# Side-chain swaps in a nanobody against Gar1

The binder covers a patch formed by the target's N-terminal segment, a short loop and a strand bearing exposed tyrosines. The target is Gar1, an H/ACA RNA-protein complex protein from Asgard archaea, and the binder is a nanobody. All structures and effects come from comparing predicted complexes, and none has been measured.

Target sequence: MNLRRLGKVLHVSKTGSIILRTQKIPGIGTSVVDKSLDRIGTVSDVFGPVTHPYVAVSPANNVDTDRLVNRVLYLYEG

Starting nanobody: QVQLVESGGGLVQPGRSLRLSCAASGYTIRGKPLAWYRQAPGKQRELVASIITEDEINYADSVKGRFTISRDNGKNTVYLQMNSLKPEDTAVYYCNVDVKRYWGQGTQVTVSS

Structure prediction before any mutation:
Amino acid sequence: MNLRRLGKVLHVSKTGSIILRTQKIPGIGTSVVDKSLDRIGTVSDVFGPVTHPYVAVSPANNVDTDRLVNRVLYLYEG
Amino acid sequence: QVQLVESGGGLVQPGRSLRLSCAASGYTIRGKPLAWYRQAPGKQRELVASIITEDEINYADSVKGRFTISRDNGKNTVYLQMNSLKPEDTAVYYCNVDVKRYWGQGTQVTVSS
């Protein structure tokens, strides 16, 4: 299986990173896509409590990050 | 060699239905994201429908409630049921497997009175 639900976007940080909460920790560098299968970016950091970790996604070029808040993103591990 | 072959397109009157099929060979579609895209003359290619995960399906607003994407893993085939067709649905329809990795050559759908 090469797509897995990452989570819903909570907000975009001051540095432009897309912030989500997730239940299962992804690998750093994993590609991230949206429900339309468009590339969003890559996982750049995982932080916060072990029981409810947060994930930062570094957006790809030309991604309109403001439109992503409350949208579900997916990990592409294939 | 991976091949995706679309079929089921044609010329139909508004309000009618068509069912598109996309048969894959050389690549197993089970567990893969699947999509249908379309491109009308003079327009950019746009997403029509996608199966993102086993239980998550996305539709373009313009087709929601009229089109249904599905898969048959046993036949290694993805489908697009298109009901209540409109002239605005006229386009070449392309099958996609694995997040824009593999594409078919397309099948023409023309909706005209």
């Amino acid at each position: 299986m090469n797509l897995r639900r990452l989570g819903k976007v909570l907000h975009v940080s001051k540095t432009g990173s897309i912030i989500l909460r997730t239940q299962k920790i992804p690998g750093i560098g994993t590609s991230v896509v949206d429900k339309s299968l468009d590339r969003i970016g890559t996982v750049s950091d995982v932080f916060g409590p072990v029981t409810h970790p947060y994930v930062a996604v570094s957006p790809a070029n030309n991604v309109d990050t403001d439109r992503l808040v409350n949208r579900v993103l997916y990990l592409y591990e294939g | 060699q991976v091949q995706l072959v679309e079929s089921g397109g044609g010329l139909v009157q508004p309000g009618r239905s068509l069912r598109l099929s996309c048969a894959a060979s050389g690549y197993t579609i089970r567990g893969k994201p699947l999509a249908w895209y379309r491109q009308a003359p003079g327009k950019q290619r746009e997403l029509v429908a996608s199966i993102i995960t086993e239980d998550e399906i996305n539709y373009a607003d313009s087709v929601k409630g009229r089109f249904t994407i599905s898969r048959d893993n046993g036949k290694n085939t993805v489908y697009l049921q298109m009901n209540s067709l409109k002239p605005e649905d006229t386009a070449v329809y392309y099958c996609n497997v694995d997040v824009k990795r593999y594409w078919g050559q397309g099948t023409q759908v023309t909706v005209s009175s």

Numbering is sequential along each chain and follows no antibody scheme. The patch comprises target residues M1 to R5, the loop from K35 to D38, and Y74 and Y76. Below, residues belong to the binder unless assigned to the target. Each trial is compared with the parent sequence, the best design up to that point.

## CDR3 and the edge of CDR1

Trial 1, D98A+K100R, replaces an aspartate that hydrogen-bonds to target N2 and Y76 and a lysine that forms a salt bridge with target D38. The variant ranks worse. R100 keeps the bridge and bonds to the backbone of target L37, but A98 offers only a backbone bond to target Y76, and S50 loses its bond to the backbone of target K35. Removing the carboxylate is a plausible cause.

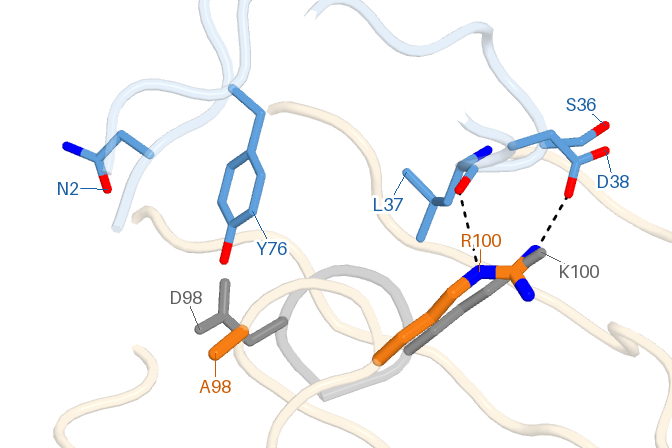
D98A+K100R beside target N2, L37, D38 and Y76, with old side chains gray, new ones orange and target residues blue. Only one of the repeated predictions is pictured each time, with dashes for its possible hydrogen bonds; some don't hold up in repeat predictions, and the text doesn't count them.

In trial 2, G31Y+D98E enlarges a glycine that grazes target M1 and N2 and lengthens the same aspartate. Computed binding goes down sharply, and no reliable complex emerges, so new contacts cannot be read. Glutamate preserves the charge but may overshoot the aspartate's partners.

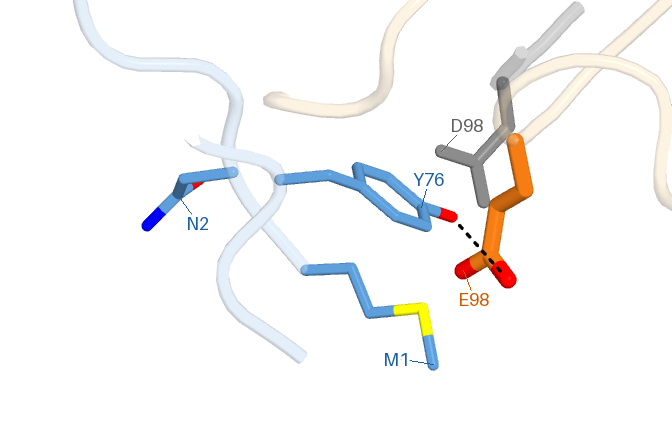
D98E near target M1, N2 and Y76.

Trial 3, G31A+K100I, changes that glycine together with the lysine paired with target D38. This design is predicted to bind far worse, and its placement is uncertain. Isoleucine cannot form a salt bridge, which may explain the drop.

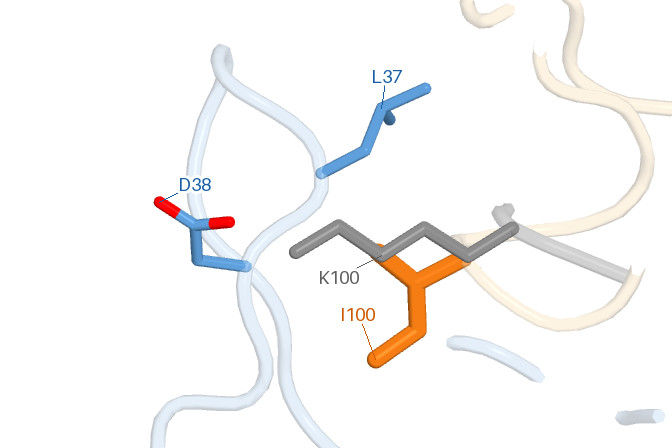
K100I near target L37 and D38.

## CDR2 and position 33

In trial 4, G31Q+I52D alters the glycine again, along with an isoleucine resting against target K35 and Y74. It ranks far worse, with no dependable binding geometry. A carboxylate is probably a poor substitute for hydrocarbon against an aromatic ring, even with a lysine nearby.

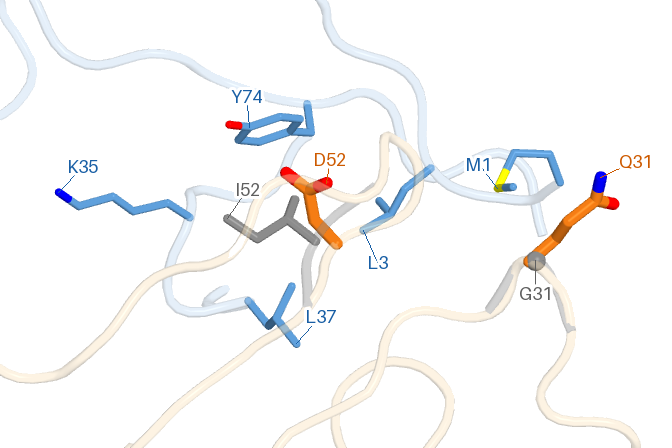
G31Q+I52D laid onto the parent's pose, near target M1, K35 and Y74.

Trial 5 is S50L+E56F. S50 bonds to the backbone of target K35 and touches target L37, while E56 forms a salt bridge with target R5 and both contacts and hydrogen-bonds to target Y74. The pair is predicted to diminish binding greatly. The complex is unresolved, perhaps because neither new side chain can make those polar bonds.

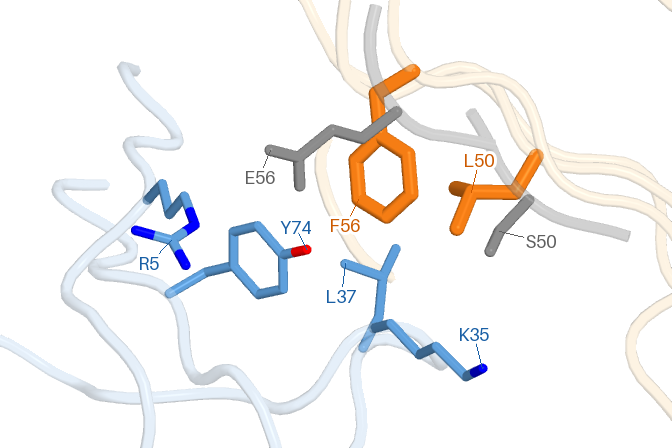
S50L+E56F near target R5, K35, L37 and Y74.

Trial 6, P33L+I52W, replaces a proline lying against target L3 and L37 and the isoleucine beside target K35 and Y74. Computed binding goes far down, leaving the arrangement in doubt. Both replacements are larger and may crowd the interface.

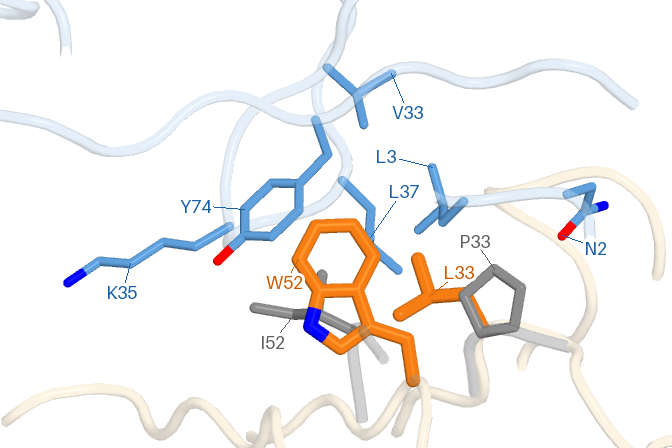
P33L+I52W laid onto the parent's pose, near target L3, K35, L37 and Y74.

In trial 7, P33L+N58D changes the same proline and an asparagine that leans on target K35. The design ranks much worse and cannot be placed with confidence. Any attraction between aspartate and the target lysine is evidently insufficient, and leucine may be too long for position 33.

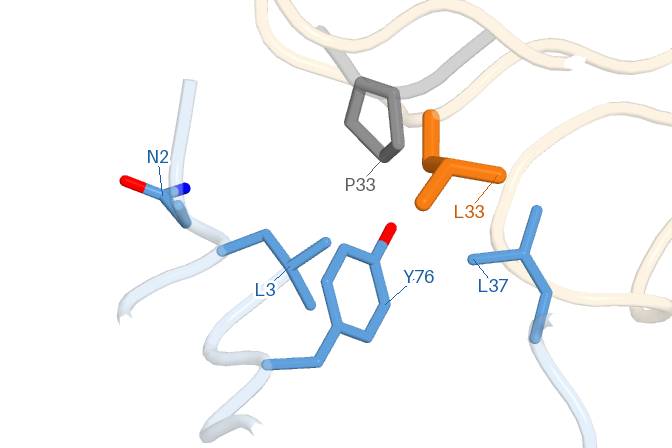
P33L near target N2, L3, L37 and Y76.

## Around target L37 and the tyrosines

Trial 8, L34P+D98Y, replaces a leucine in marginal contact with target L37 and the aspartate bonded to target N2 and Y76. The variant is predicted to bind much worse, without a trustworthy structure. Proline may distort the backbone, and tyrosine substitutes a bulky ring for the carboxylate.

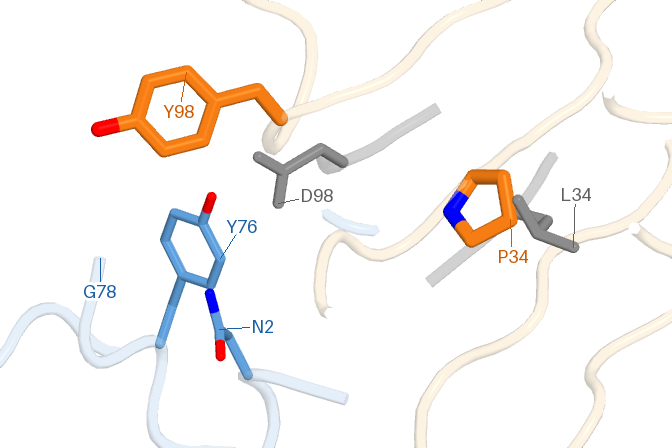
L34P+D98Y near target N2, Y76 and G78.

In trial 9, I52V+V99I shortens the residue against target K35 and Y74 and lengthens one nestled among target L3, L37 and Y76. Computed binding goes down steeply, and the docking is uncertain. The contacts do not explain so large an effect from such conservative swaps, though a close steric fit could.

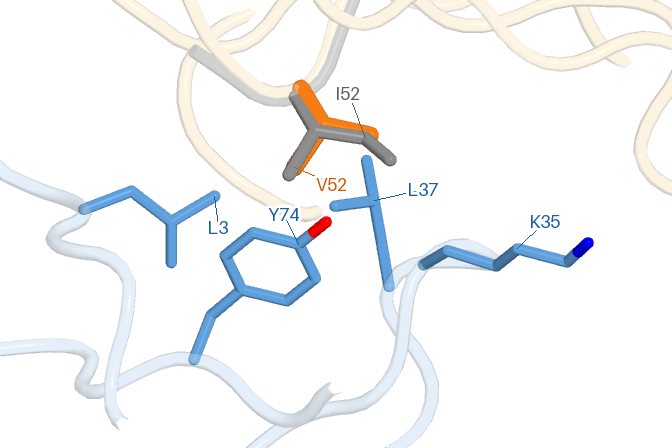
I52V near target L3, K35, L37 and Y74.

Trial 10, G31K+L34V, changes two peripheral residues, the glycine near target M1 and N2 and the leucine near target L37. It ranks about the same, so the parent sequence stays. K31 makes a backbone-to-backbone hydrogen bond with target N2, V34 has no consistent partner, and S50 loses its contacts with target K35 and L37. Gains and losses may cancel.

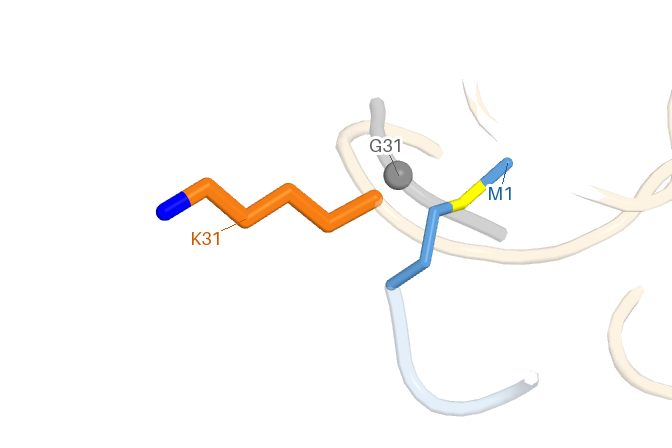
G31K near target M1.

In trial 11, A35F+I52E replaces an alanine that brushes target L37 and the isoleucine against target K35 and Y74. The swaps are predicted to diminish binding severely, and no clear pose results. The ring may lack room, and glutamate again puts charge into a hydrophobic contact.

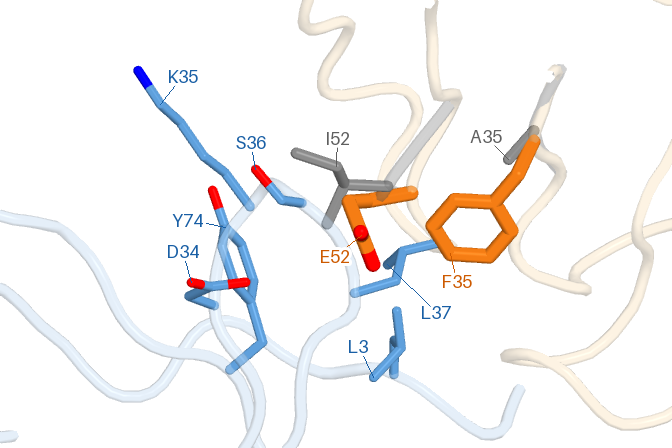
A35F+I52E laid onto the parent's pose, near target K35, S36, L37 and Y74.

Trial 12, N58L+V99I, changes the asparagine on target K35 and the valine among target L3, L37 and Y76. This variant ranks far worse and has no reliable placement. Sharing V99I with trial 9 casts suspicion on the extra methyl group, without isolating it.

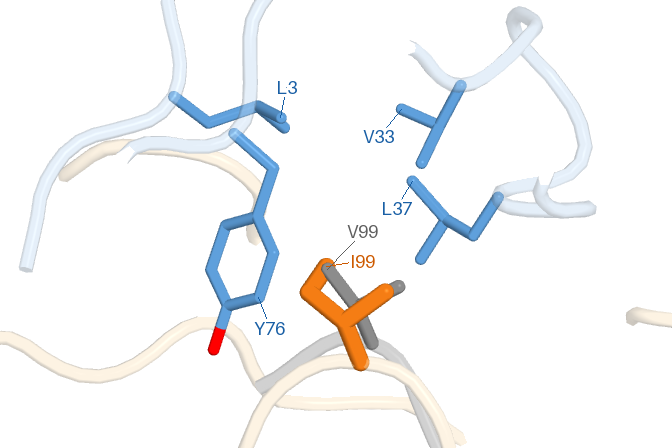
V99I near target L3, V33, L37 and Y76.

In trial 13, P33T+N58K replaces the proline against target L3 and L37 and the asparagine against target K35. Computed binding goes down heavily. The structure is too uncertain to interpret, but the new lysine could be repelled by the target's own.

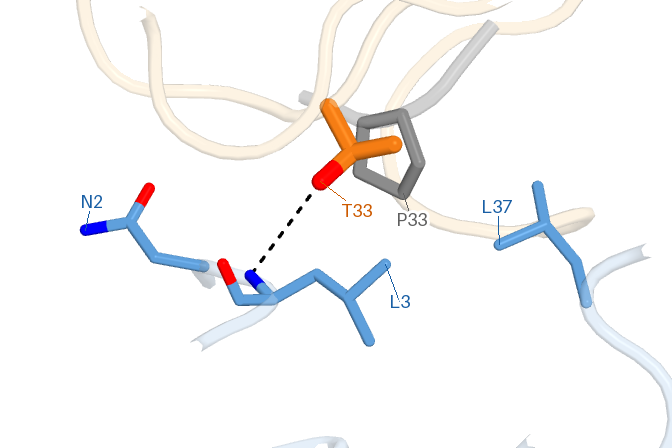
P33T near target N2, L3 and L37.

Trial 14, S50D+K100R, alters the serine touching target K35 and L37 and the lysine bridging to target D38. It is predicted to bind far worse, with its orientation unsettled. Since R100 keeps the bridge in trial 1, aspartate beside a leucine and a backbone is the likelier problem.

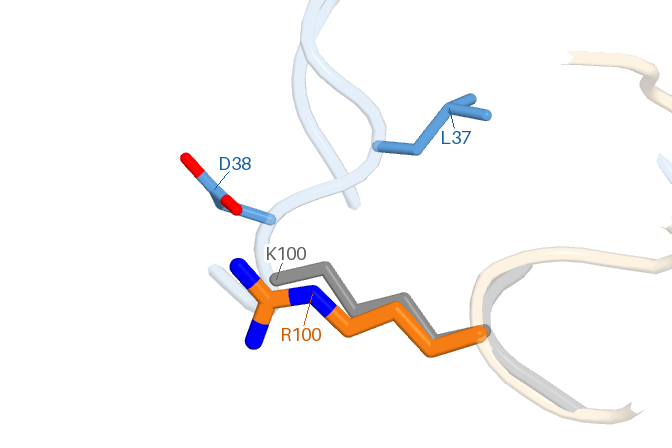
K100R laid onto the parent's pose, near target L37 and D38.

## The target's N-terminal segment and its neighbors

In trial 15, G31K+P33V replaces the glycine skirting target M1 and N2 and the proline on target L3 and L37. The design ranks better and becomes the parent sequence. Both new residues hydrogen-bond to target N2 through their backbones, and the binder's V33 retains the leucine contacts. E54 now touches target M1, while S50 loses its contacts and V99 leaves target L3. Replacing proline frees a backbone NH, which may help, although neither swap is tested alone.

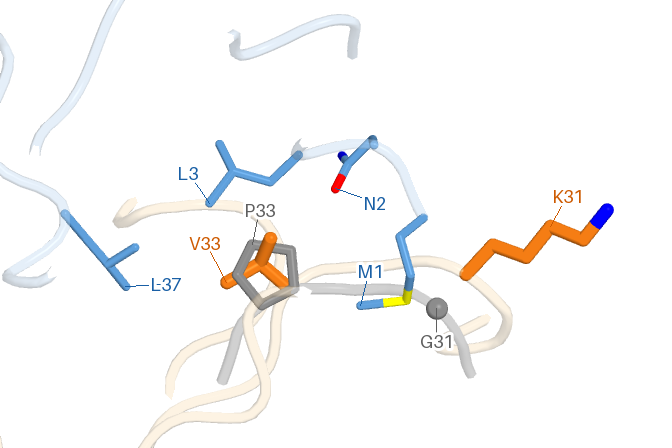
G31K+P33V near target M1, N2, L3 and L37.

Trial 16, V33L+D98S, changes the valine contacting target N2, L3 and L37 and the aspartate contacting target N2 and Y76. Computed binding goes down sharply, and the complex is poorly defined. Leucine at 33 again accompanies a large loss, but the missing carboxylate could also be responsible.

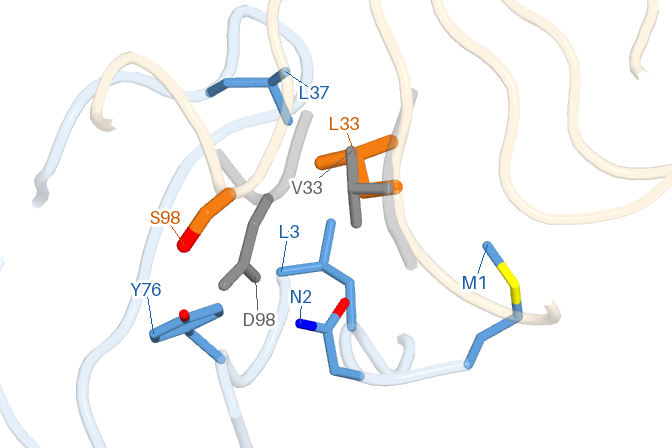
V33L+D98S laid onto the parent's pose, near target N2, L3, L37 and Y76.

In trial 17, V33T+I51T changes that valine and an isoleucine that only skims target M1. The pair is predicted to boost binding and is carried forward. T33 keeps the valine's contacts and adds a side-chain hydrogen bond to target N2, T51 remains peripheral, and V99 regains target L3. Threonine probably suits this site by combining valine's shape with a hydroxyl. The loss in trial 13 may therefore reflect N58K or the different background.

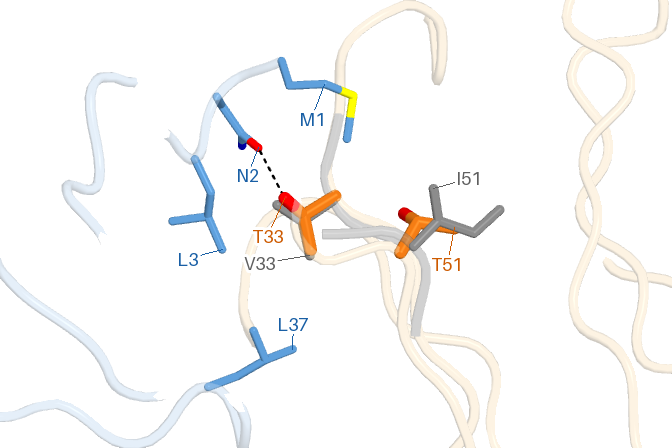
V33T+I51T near target M1, N2, L3 and L37.

Trial 18, I52L+T53A, replaces the isoleucine against target K35 and Y74 and a threonine also touching target Y74. This design is predicted to bind better and becomes the parent sequence. Both positions keep their partners, L52 additionally reaches target L3, A53 meets target R4 and R5, and S50 recovers target L37. Different branching at 52 and less bulk at 53 may let CDR2 settle closer.

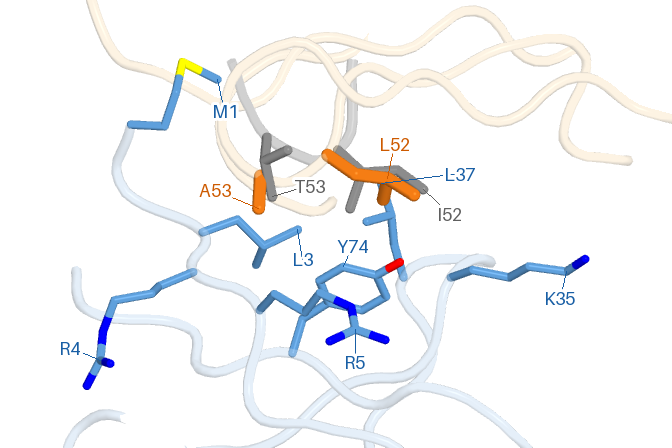
I52L+T53A near target L3, R4, R5, K35 and Y74.

Trial 19 is T33D+N58Q. In the parent sequence, T33 bonds to target N2 and touches target L37, while N58 lies against target K35 and bonds to its backbone. The variant ranks far worse and yields no credible pose. Charge beside the leucine, or an amide displaced by the longer side chain, could account for this.

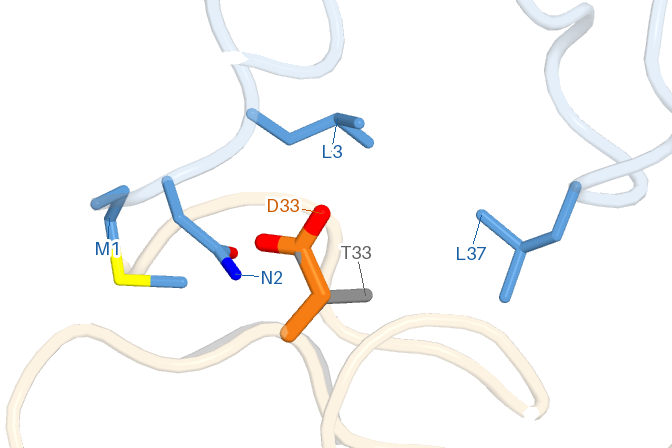
T33D laid onto the parent's pose, near target M1, N2, L3 and L37.

## The resulting interface

The best design is that of trial 18, carrying G31K+P33T+I51T+I52L+T53A relative to the start. It ranks far better than the starting nanobody, and its interface is predicted with confidence.

Final sequence: QVQLVESGGGLVQPGRSLRLSCAASGYTIRKKTLAWYRQAPGKQRELVASTLAEDEINYADSVKGRFTISRDNGKNTVYLQMNSLKPEDTAVYYCNVDVKRYWGQGTQVTVSS

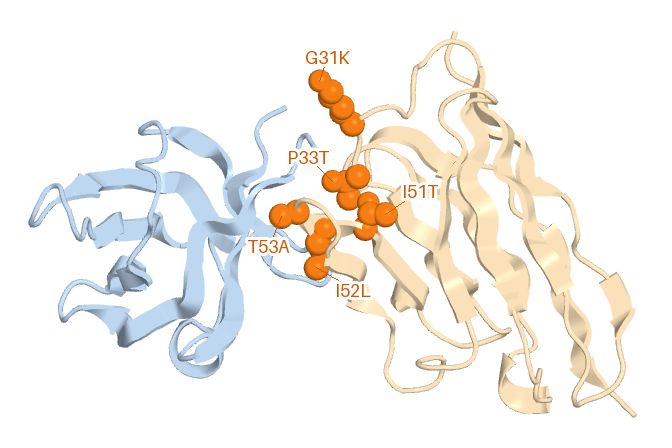
The final complex, with the target pale blue, the binder pale orange and side chains that differ from the start as orange spheres.

Because every trial pairs two swaps, preferences at single positions remain inferences. At target N2, the predictions favor backbone hydrogen bonds from binder positions 31 and 33, with a compact, branched side chain at 33, preferably threonine. Around target Y74 they favor leucine at 52 and a small alanine at 53, with E56 retained as a hydrogen-bond partner. D98 and V99 hold target Y76, with D98 also bonding to target N2. Along the target loop, N58 meets K35, the binder's L47 covers S36, the small S50 fits against L37, and the positive K100 pairs with D38.

The predictions disfavor designs with leucine or aspartate at 33 or 50, an acidic, bulky or shortened residue at 52, isoleucine at 99 or 100, or any tested replacement of N58 or D98. Overall, they favor closely sized hydrophobic side chains against the target's leucines and tyrosines, with the polar contacts around them preserved.